The target is an antitoxin SocA-like Panacea domain-containing protein from Frankiaceae, and the binder is a nanobody. The site poses a mixed chemical problem. Its helices and loops place greasy residues such as V8, L12, L65 and L171 among acids such as D15, D16 and E62. A binder must fill the greasy parts snugly and also answer the negative charge. Which side chains do both?

Structures and outcomes alike are computed: each mutant is ranked by how favourably a structure prediction model judges its interface, and nothing here is measured. Residues are numbered sequentially along each chain, not by an antibody scheme.

Target sequence: MDEHDRIVTESLLRDDLDVQPDEAKFAELLLLVAEELADDPYGGATKANKVLYFAEFAHVRETGLPITGVRYRKLERGPAPRHLRAIRDHLIDNGDAVLIKERVLGYEQHRLRPTRPARRELFSATELKAVQDAVNLLRGHTNADASERSHREPGWQLVNDGEDIPYVAALLPQHQPQPSPRMMDRLRQIGEEYARRERPAP

Starting nanobody, the first parent sequence: QVQLQESGGGLVQPGGSLRLSCAASGSSIIYLFMGWYRQPPGKQREWVATIGIFGRISYADSVKGRFAISRDNAKNTVYLQMNDLKPEDTAVYYCNAARLRRRSWGQGTQVTVSS

Co-folded model of the target and the binder:
């Protein structure tokens, strides 16, 4: 178990380092998620980040592949995609979305509202399903509930604050006992390596 | 690079059964997400079943209880047992191997369910 799992995990981490983010596809994914959250009173940026995270990692869990391959960082309010602000601002500058300021439960939230339909043809059927499942998972939940759910994810638990969460974490057994201390240490080391590099080398 | 070869497709009557096989070469399937997808006539390729690297099995709702994915690591082969076949199961069935940034497809095998 330990030797075989170590060999498999190290091979997966090498592949993870080489995952190339598709930021154009991510921009379209952001529009799609914003559409799906249009009727959710808590559908601001914080929940959108959780939906994006759960969709990407669920797609890896189910198919072995991410949707866009964008890196997600561990932040206090849960996982968030790198370069989100720049990509969002580009959509706004192009007139593809607007940012709506709202108050919910005494807190300010910013909702992205698409001004055109997301191009669903850029996504496979499994990718669209992963998005819908992530939206359904968080439907009706507050931002606090969504953040708490993300904190139970193995990838969240295995990295330090501000570090990238490797997609390998989606492949670990979530219905099994906690990973061994050795496995946990290796995942933490990998998260630290990602943080030092900021981005996998080609 | 893994190469995948499907076999076992054919013409079968409704209610019948088929067993698809996917022989892999070039890499051990124990390091791969192995899965079955299908493409019905005129439609997008859709997911059917997956067996993950650590043994997690998942099925599309439309095939649960009728289809069973399995693997034989010694033969480096993945199977799809299809029971109680229906006309809507008619499709080209593809074996898939995936890992994070790459995937490989077989050439496909035709399954036709017709009277």

In this parent sequence, CDR1 and CDR2 meet the target's H4, D5, V8 and L171 and the stretch from R61 to G64. CDR3 lies along S11, L12, D15, D16, D18 and L65.

Mutant 1: R56Y with R101W

In CDR2, the binder's R56 packs against the target's R61 and forms a salt bridge with E62. In CDR3, R101 rests on D18 and V19. What happens when both arginines become aromatic?

Result: The modelled interaction gets far weaker, and the parent sequence stays. The model settles on no reliable placement, so there are no new contacts to read. One likely reason is the loss of positive charge beside E62 and D18, though the two mutations can't be separated.

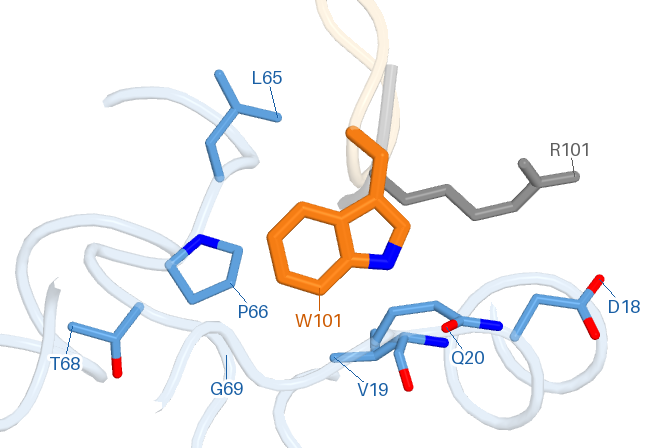
R101W, with the old side chain in gray, the new one in orange and target residues including D18, V19 and L65 in blue. Only one of the repeated predictions is pictured each time, with dashes for its possible hydrogen bonds; a bond that most other predictions lack is treated as absent in the text.

Mutant 2: I30F with F33T

Both positions are in CDR1. I30 touches the target's H4, while F33 packs against T63, G64 and L171. Can a larger group at 30 make up for a small, polar one at 33?

Result: This mutant ranks lower than the parent sequence, which is kept. F30 reaches V8 as well as H4, but T33 keeps only G64. In CDR3, R102 also loses its salt bridge with D15. The shrunken greasy contact at 33 may explain the drop, but the pair was tested only together.

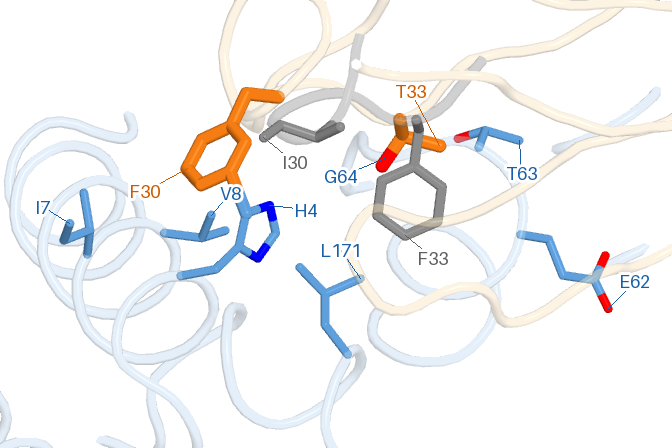
I30F and F33T beside target residues H4, V8, T63, G64 and L171.

Mutant 3: L100G with R101M

L100, in CDR3, packs on the target's L12, D15 and D16, and its backbone hydrogen-bonds with the backbone of G64. Its neighbour R101 lies on D18 and V19. Does the loop need these two side chains?

Result: The modelled interaction becomes far weaker, and the parent sequence remains. No dependable pose emerges. Glycine has no side chain to pack and makes a loop more flexible, which probably hurts, but R101M may contribute too.

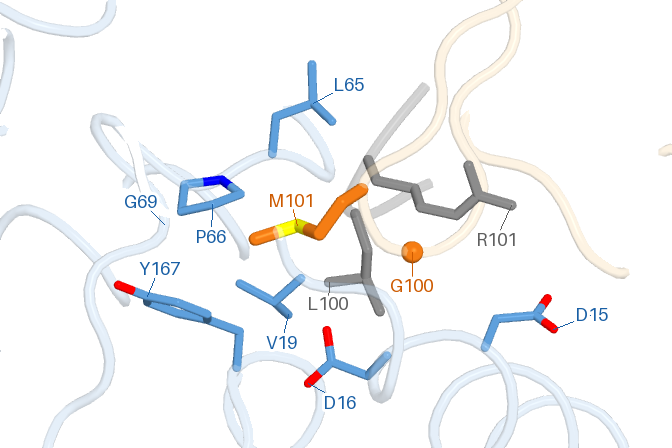
L100G and R101M near target residues D15, D16, V19 and L65.

Mutant 4: F54I with R99K

F54, in CDR2, packs on D5, V8 and L171 of the target. R99, in CDR3, hydrogen-bonds to S11, packs on S11 and L12, and forms a salt bridge with D15. The first mutation removes an aromatic ring; the second keeps the positive charge. Is the pair tolerated?

Result: It ranks far lower, so the parent sequence carries on. The pose is too uncertain to show new contacts. Since lysine keeps the charge facing D15, the lost ring is the likelier problem, but this mutant alone can't prove it.

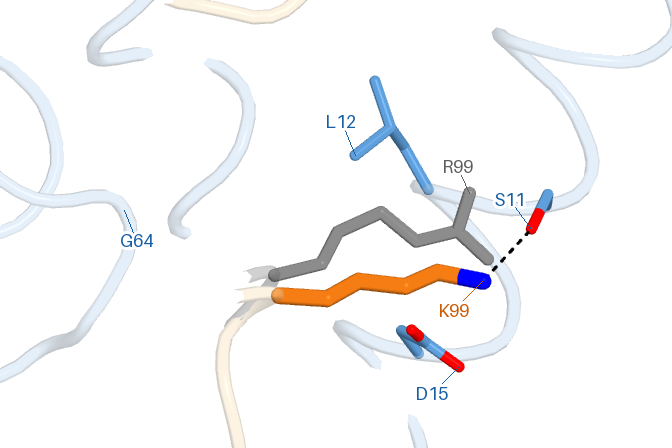
R99K near target residues S11, L12, D15 and G64.

Mutant 5: R99I with L100E

The same R99, with its salt bridge to D15, now becomes greasy, while L100, packed on L12, D15 and D16, becomes acidic. How does the site respond to this exchange of character?

Result: The modelled interaction is far weaker again, and the parent sequence stands. The model finds no trustworthy placement. Together the mutations remove a positive charge and add a negative one near D15 and D16, so repulsion is a plausible cause.

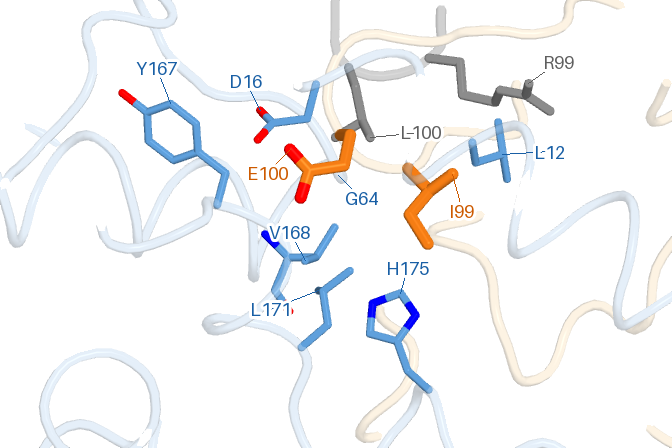
R99I and L100E near target residues L12, D16, G64 and L171.

Mutant 6: R99K with R103E

R99K returns, this time with a change at R103, a CDR3 residue that packs on the target's L65. Lysine keeps the charge at 99; glutamate reverses it at 103. What does the pair do?

Result: This mutant ranks higher and becomes the new parent sequence. K99 keeps the hydrogen bond to S11 and the salt bridge with D15, and E103 still packs on L65. Y31 gains contact with S11, while R102 loses its salt bridge with D15. The contacts don't clearly explain the gain or divide the credit, but they show that lysine can do arginine's work at 99.

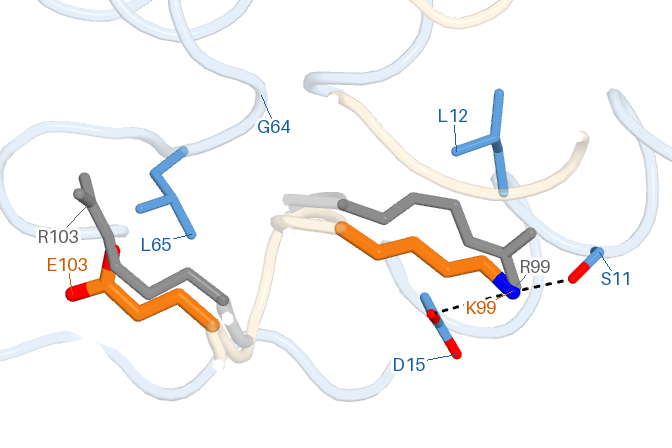
R99K and R103E near target residues S11, L12, D15 and L65.

Mutant 7: I30V with S58L

I30 touches H4 from CDR1. S58, in CDR2, hydrogen-bonds to the target's E62. One mutation trims a greasy side chain; the other swaps a polar one for a greasy one. Does the interface notice?

Result: The modelled interaction gets weaker, and the parent sequence is retained. V30 still packs on H4. L58 merely packs against E62, and R56 loses its salt bridge with that same acid. Leucine can't hydrogen-bond through its side chain, so S58L is the likelier culprit, though not an isolated one.

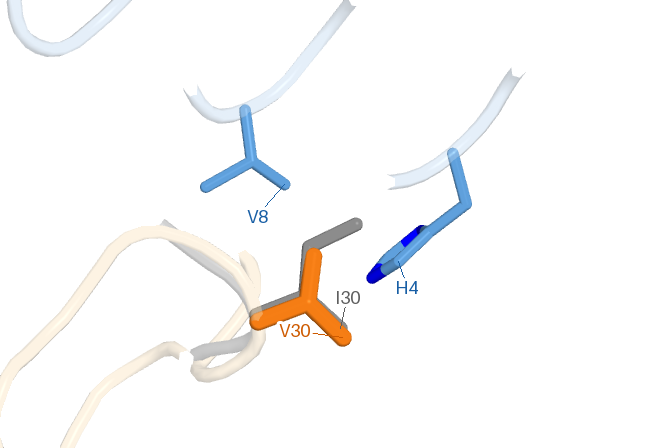
I30V near target residues H4 and V8.

Mutant 8: Y31H with L100G

Y31, in CDR1, packs on V8 and S11. L100 again supplies its contacts with L12, D15 and D16 and its backbone bond with G64. Can the improved background absorb a smaller ring and a missing side chain?

Result: No: it ranks far lower, and the parent sequence is unchanged. No reliable pose is left to examine. Losing leucine's greasy bulk is a reasonable explanation, with Y31H as a possible partner in the damage.

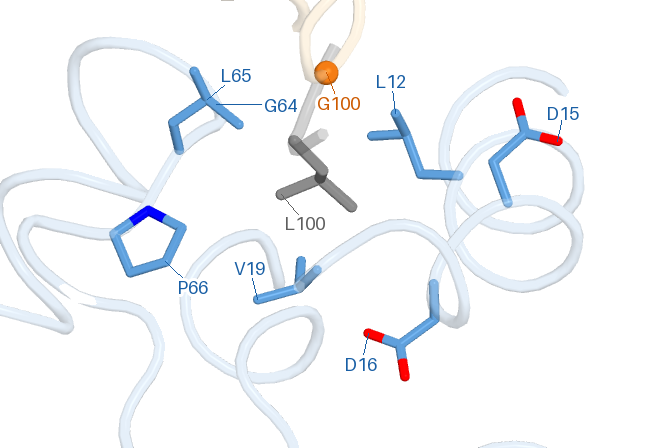
L100G near target residues L12, D15, D16, G64 and L65.

Mutant 9: F33Y

F33 packs on T63, G64 and L171. Tyrosine keeps the ring and adds one hydroxyl. Is that extra polar group useful here?

Result: The modelled interaction gets far weaker, and the parent sequence stays. Yet Y33 has more contacts: it hydrogen-bonds to the backbone of R61 and also packs on R61 and E62. The contact list therefore doesn't explain the fall. Perhaps the added size and polarity suit this spot poorly.

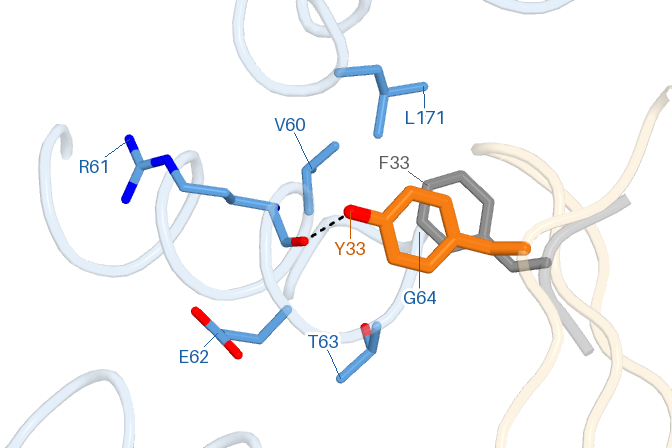
F33Y near target residues R61, E62, T63, G64 and L171.

Mutant 10: F33I with R101H

Now F33 loses its ring but stays greasy, and R101, resting on D18 and V19, becomes histidine. Which way does the ranking move?

Result: It moves higher, and this mutant is the new parent sequence. I33 keeps G64 and L171 but gives up T63. H101 packs on D15, D18 and V19 and hydrogen-bonds to D15. Elsewhere, F54 gains L172 and A98 gains G64. Histidine's polar contact with D15 may help, but the two mutations share the credit.

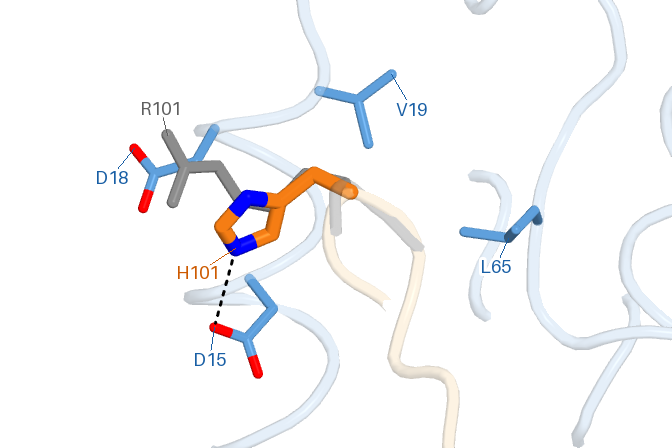
R101H near target residues D15, D18, V19 and L65.

Mutant 11: I30V

This mutation now stands alone. I30 packs on H4; valine is slightly shorter. Does the difference matter?

Result: The ranking is essentially level, so the parent sequence is kept. V30 makes only a faint contact with V8. The small loss of greasy surface seems to cost little at this position.

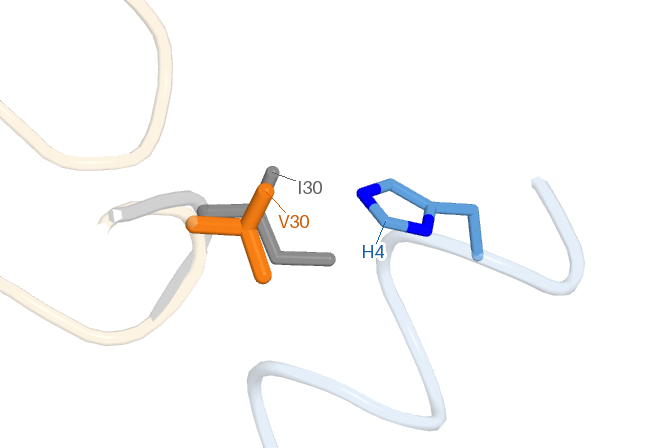
I30V near target residue H4.

Mutant 12: Y31E with E103D

Y31 packs on V8 and S11, and E103 packs on L65. The first mutation replaces a ring with an acid; the second shortens an acid. Are both contacts kept?

Result: The mutant ranks far lower, and the parent sequence continues. E31 has only a marginal contact with S11, D103 holds no stable one, and F54 loses P173. Putting a charge where a ring met V8 is a likely cost, but E103D may add to it.

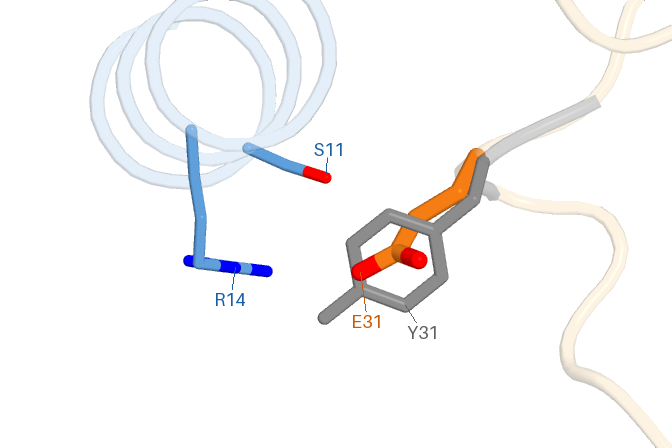
Y31E near target residues S11 and R14, with the old binder laid onto the new pose.

Mutant 13: Y31W with L100T

Y31 becomes a larger aromatic. L100, which now packs on L12, D15, D16 and Y167 and keeps its backbone bond with G64, becomes smaller and polar. Does the bigger ring compensate?

Result: The modelled interaction is far weaker, and the parent sequence holds. The predicted placement is unreliable. Threonine offers less greasy surface than leucine, a plausible reason, though tryptophan's bulk can't be cleared.

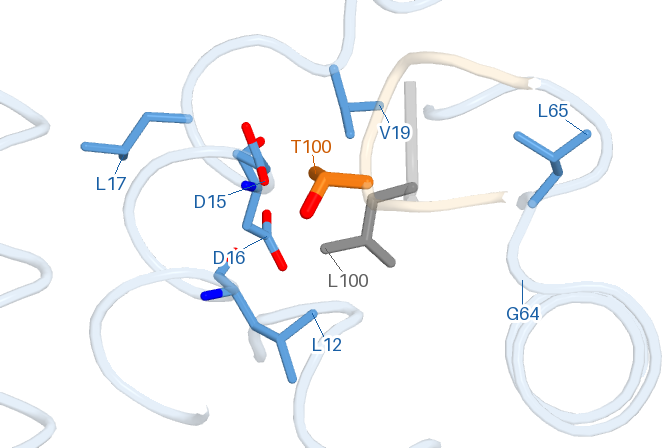
L100T near target residues L12, D15, D16 and G64, with the variant laid onto the earlier design's pose.

Mutant 14: T50V with I53L

Both sit in CDR2. T50 packs on E62 and hydrogen-bonds to its backbone; I53 packs on V8 and L12. What if T50 loses its hydroxyl and I53 is reshaped?

Result: Nothing much changes in the ranking, and the parent sequence stays. V50 still packs on E62 but loses the hydrogen bond, while L53 keeps both its contacts. R56 gains a hydrogen bond to the backbone of R61, which may offset the loss.

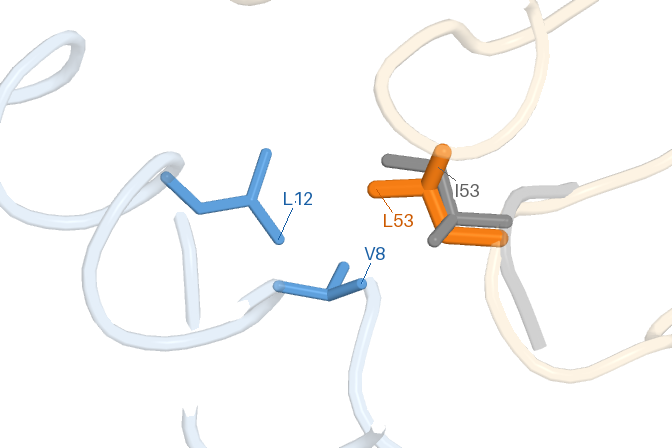
I53L near target residues V8 and L12.

Mutant 15: Y31H with N96K

Y31H returns with a new partner. N96, in CDR3, has only a glancing contact with T63. Can lysine there add something useful?

Result: The mutant ranks lower, so the parent sequence remains. H31 still packs on V8 and S11, and K96 gains a hydrogen bond to the backbone of T63. The listed contacts don't account for the decline, nor do they show which mutation causes it.

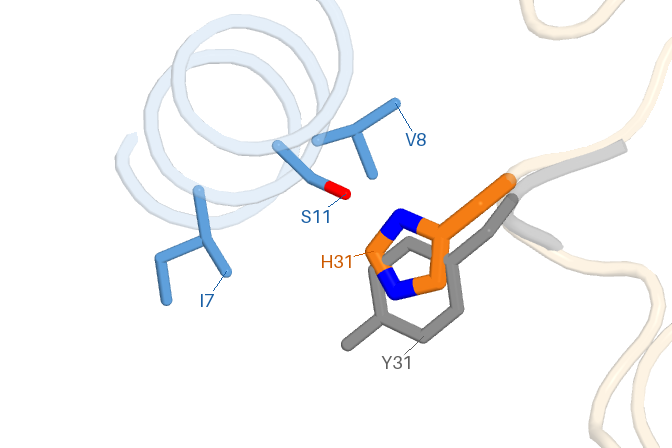
Y31H near target residues I7, V8 and S11.

Mutant 16: I33V

I33 packs on G64 and L171. Valine has the same branched, greasy character with one carbon fewer. Is smaller better still?

Result: The modelled interaction gets stronger, and this mutant becomes the parent sequence. V33 packs on T63 and G64, exchanging L171 for T63. As a lone mutation it earns the credit itself, perhaps because a compact greasy group fits better here.

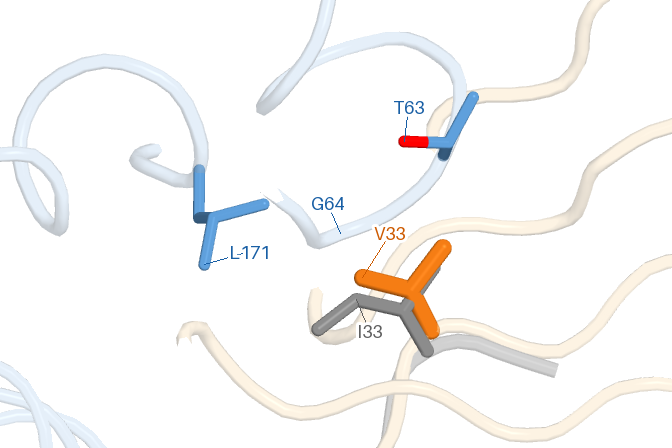
I33V near target residues T63, G64 and L171.

The last mutant is the best overall. It differs from the start by F33V, R99K, R101H and R103E, and it is predicted to bind far better, with a confident modelled interface.

Final sequence: QVQLQESGGGLVQPGGSLRLSCAASGSSIIYLVMGWYRQPPGKQREWVATIGIFGRISYADSVKGRFAISRDNAKNTVYLQMNDLKPEDTAVYYCNAAKLHRESWGQGTQVTVSS

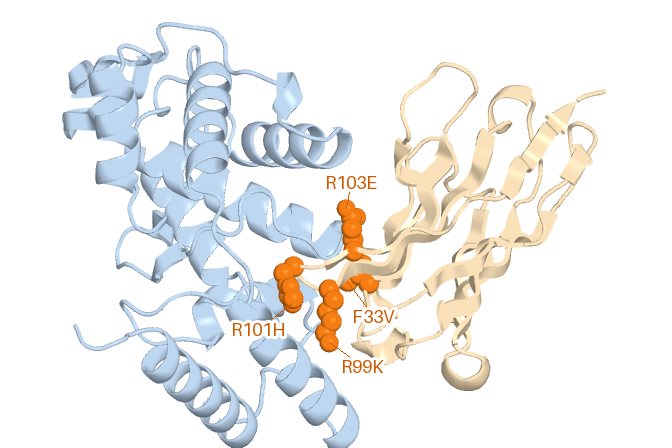
The whole final complex, with the target in pale blue, the binder in pale orange and the side chains that differ from the start as orange spheres.

What this target wants from a binder

The predictions favor a compact, greasy residue at 33, against T63 and G64. Valine ranks above isoleucine, and tyrosine fares badly on its own. At 100 they favor leucine, packed near D15 and D16: glycine, glutamate and threonine all appear in mutants that fall far, though always with a partner mutation.

A positive charge at 99 suits D15, and lysine serves well. Histidine at 101 and glutamate at 103 belong to improved mutants, but neither is proven alone. Tyrosine is the safest choice at 31, since histidine, glutamate and tryptophan appear only in mutants that rank lower, again never alone. Keeping F54's ring, and the polar or charged partners of E62 at 56 and 58, is also prudent, with the same doubt.

Positions 30, 50 and 53 tolerate modest greasy swaps. Above all, the predictions advise against placing acid near D15 and D16, or trading a snug greasy contact for a polar one. A longer contact list alone is no guarantee of a better ranking.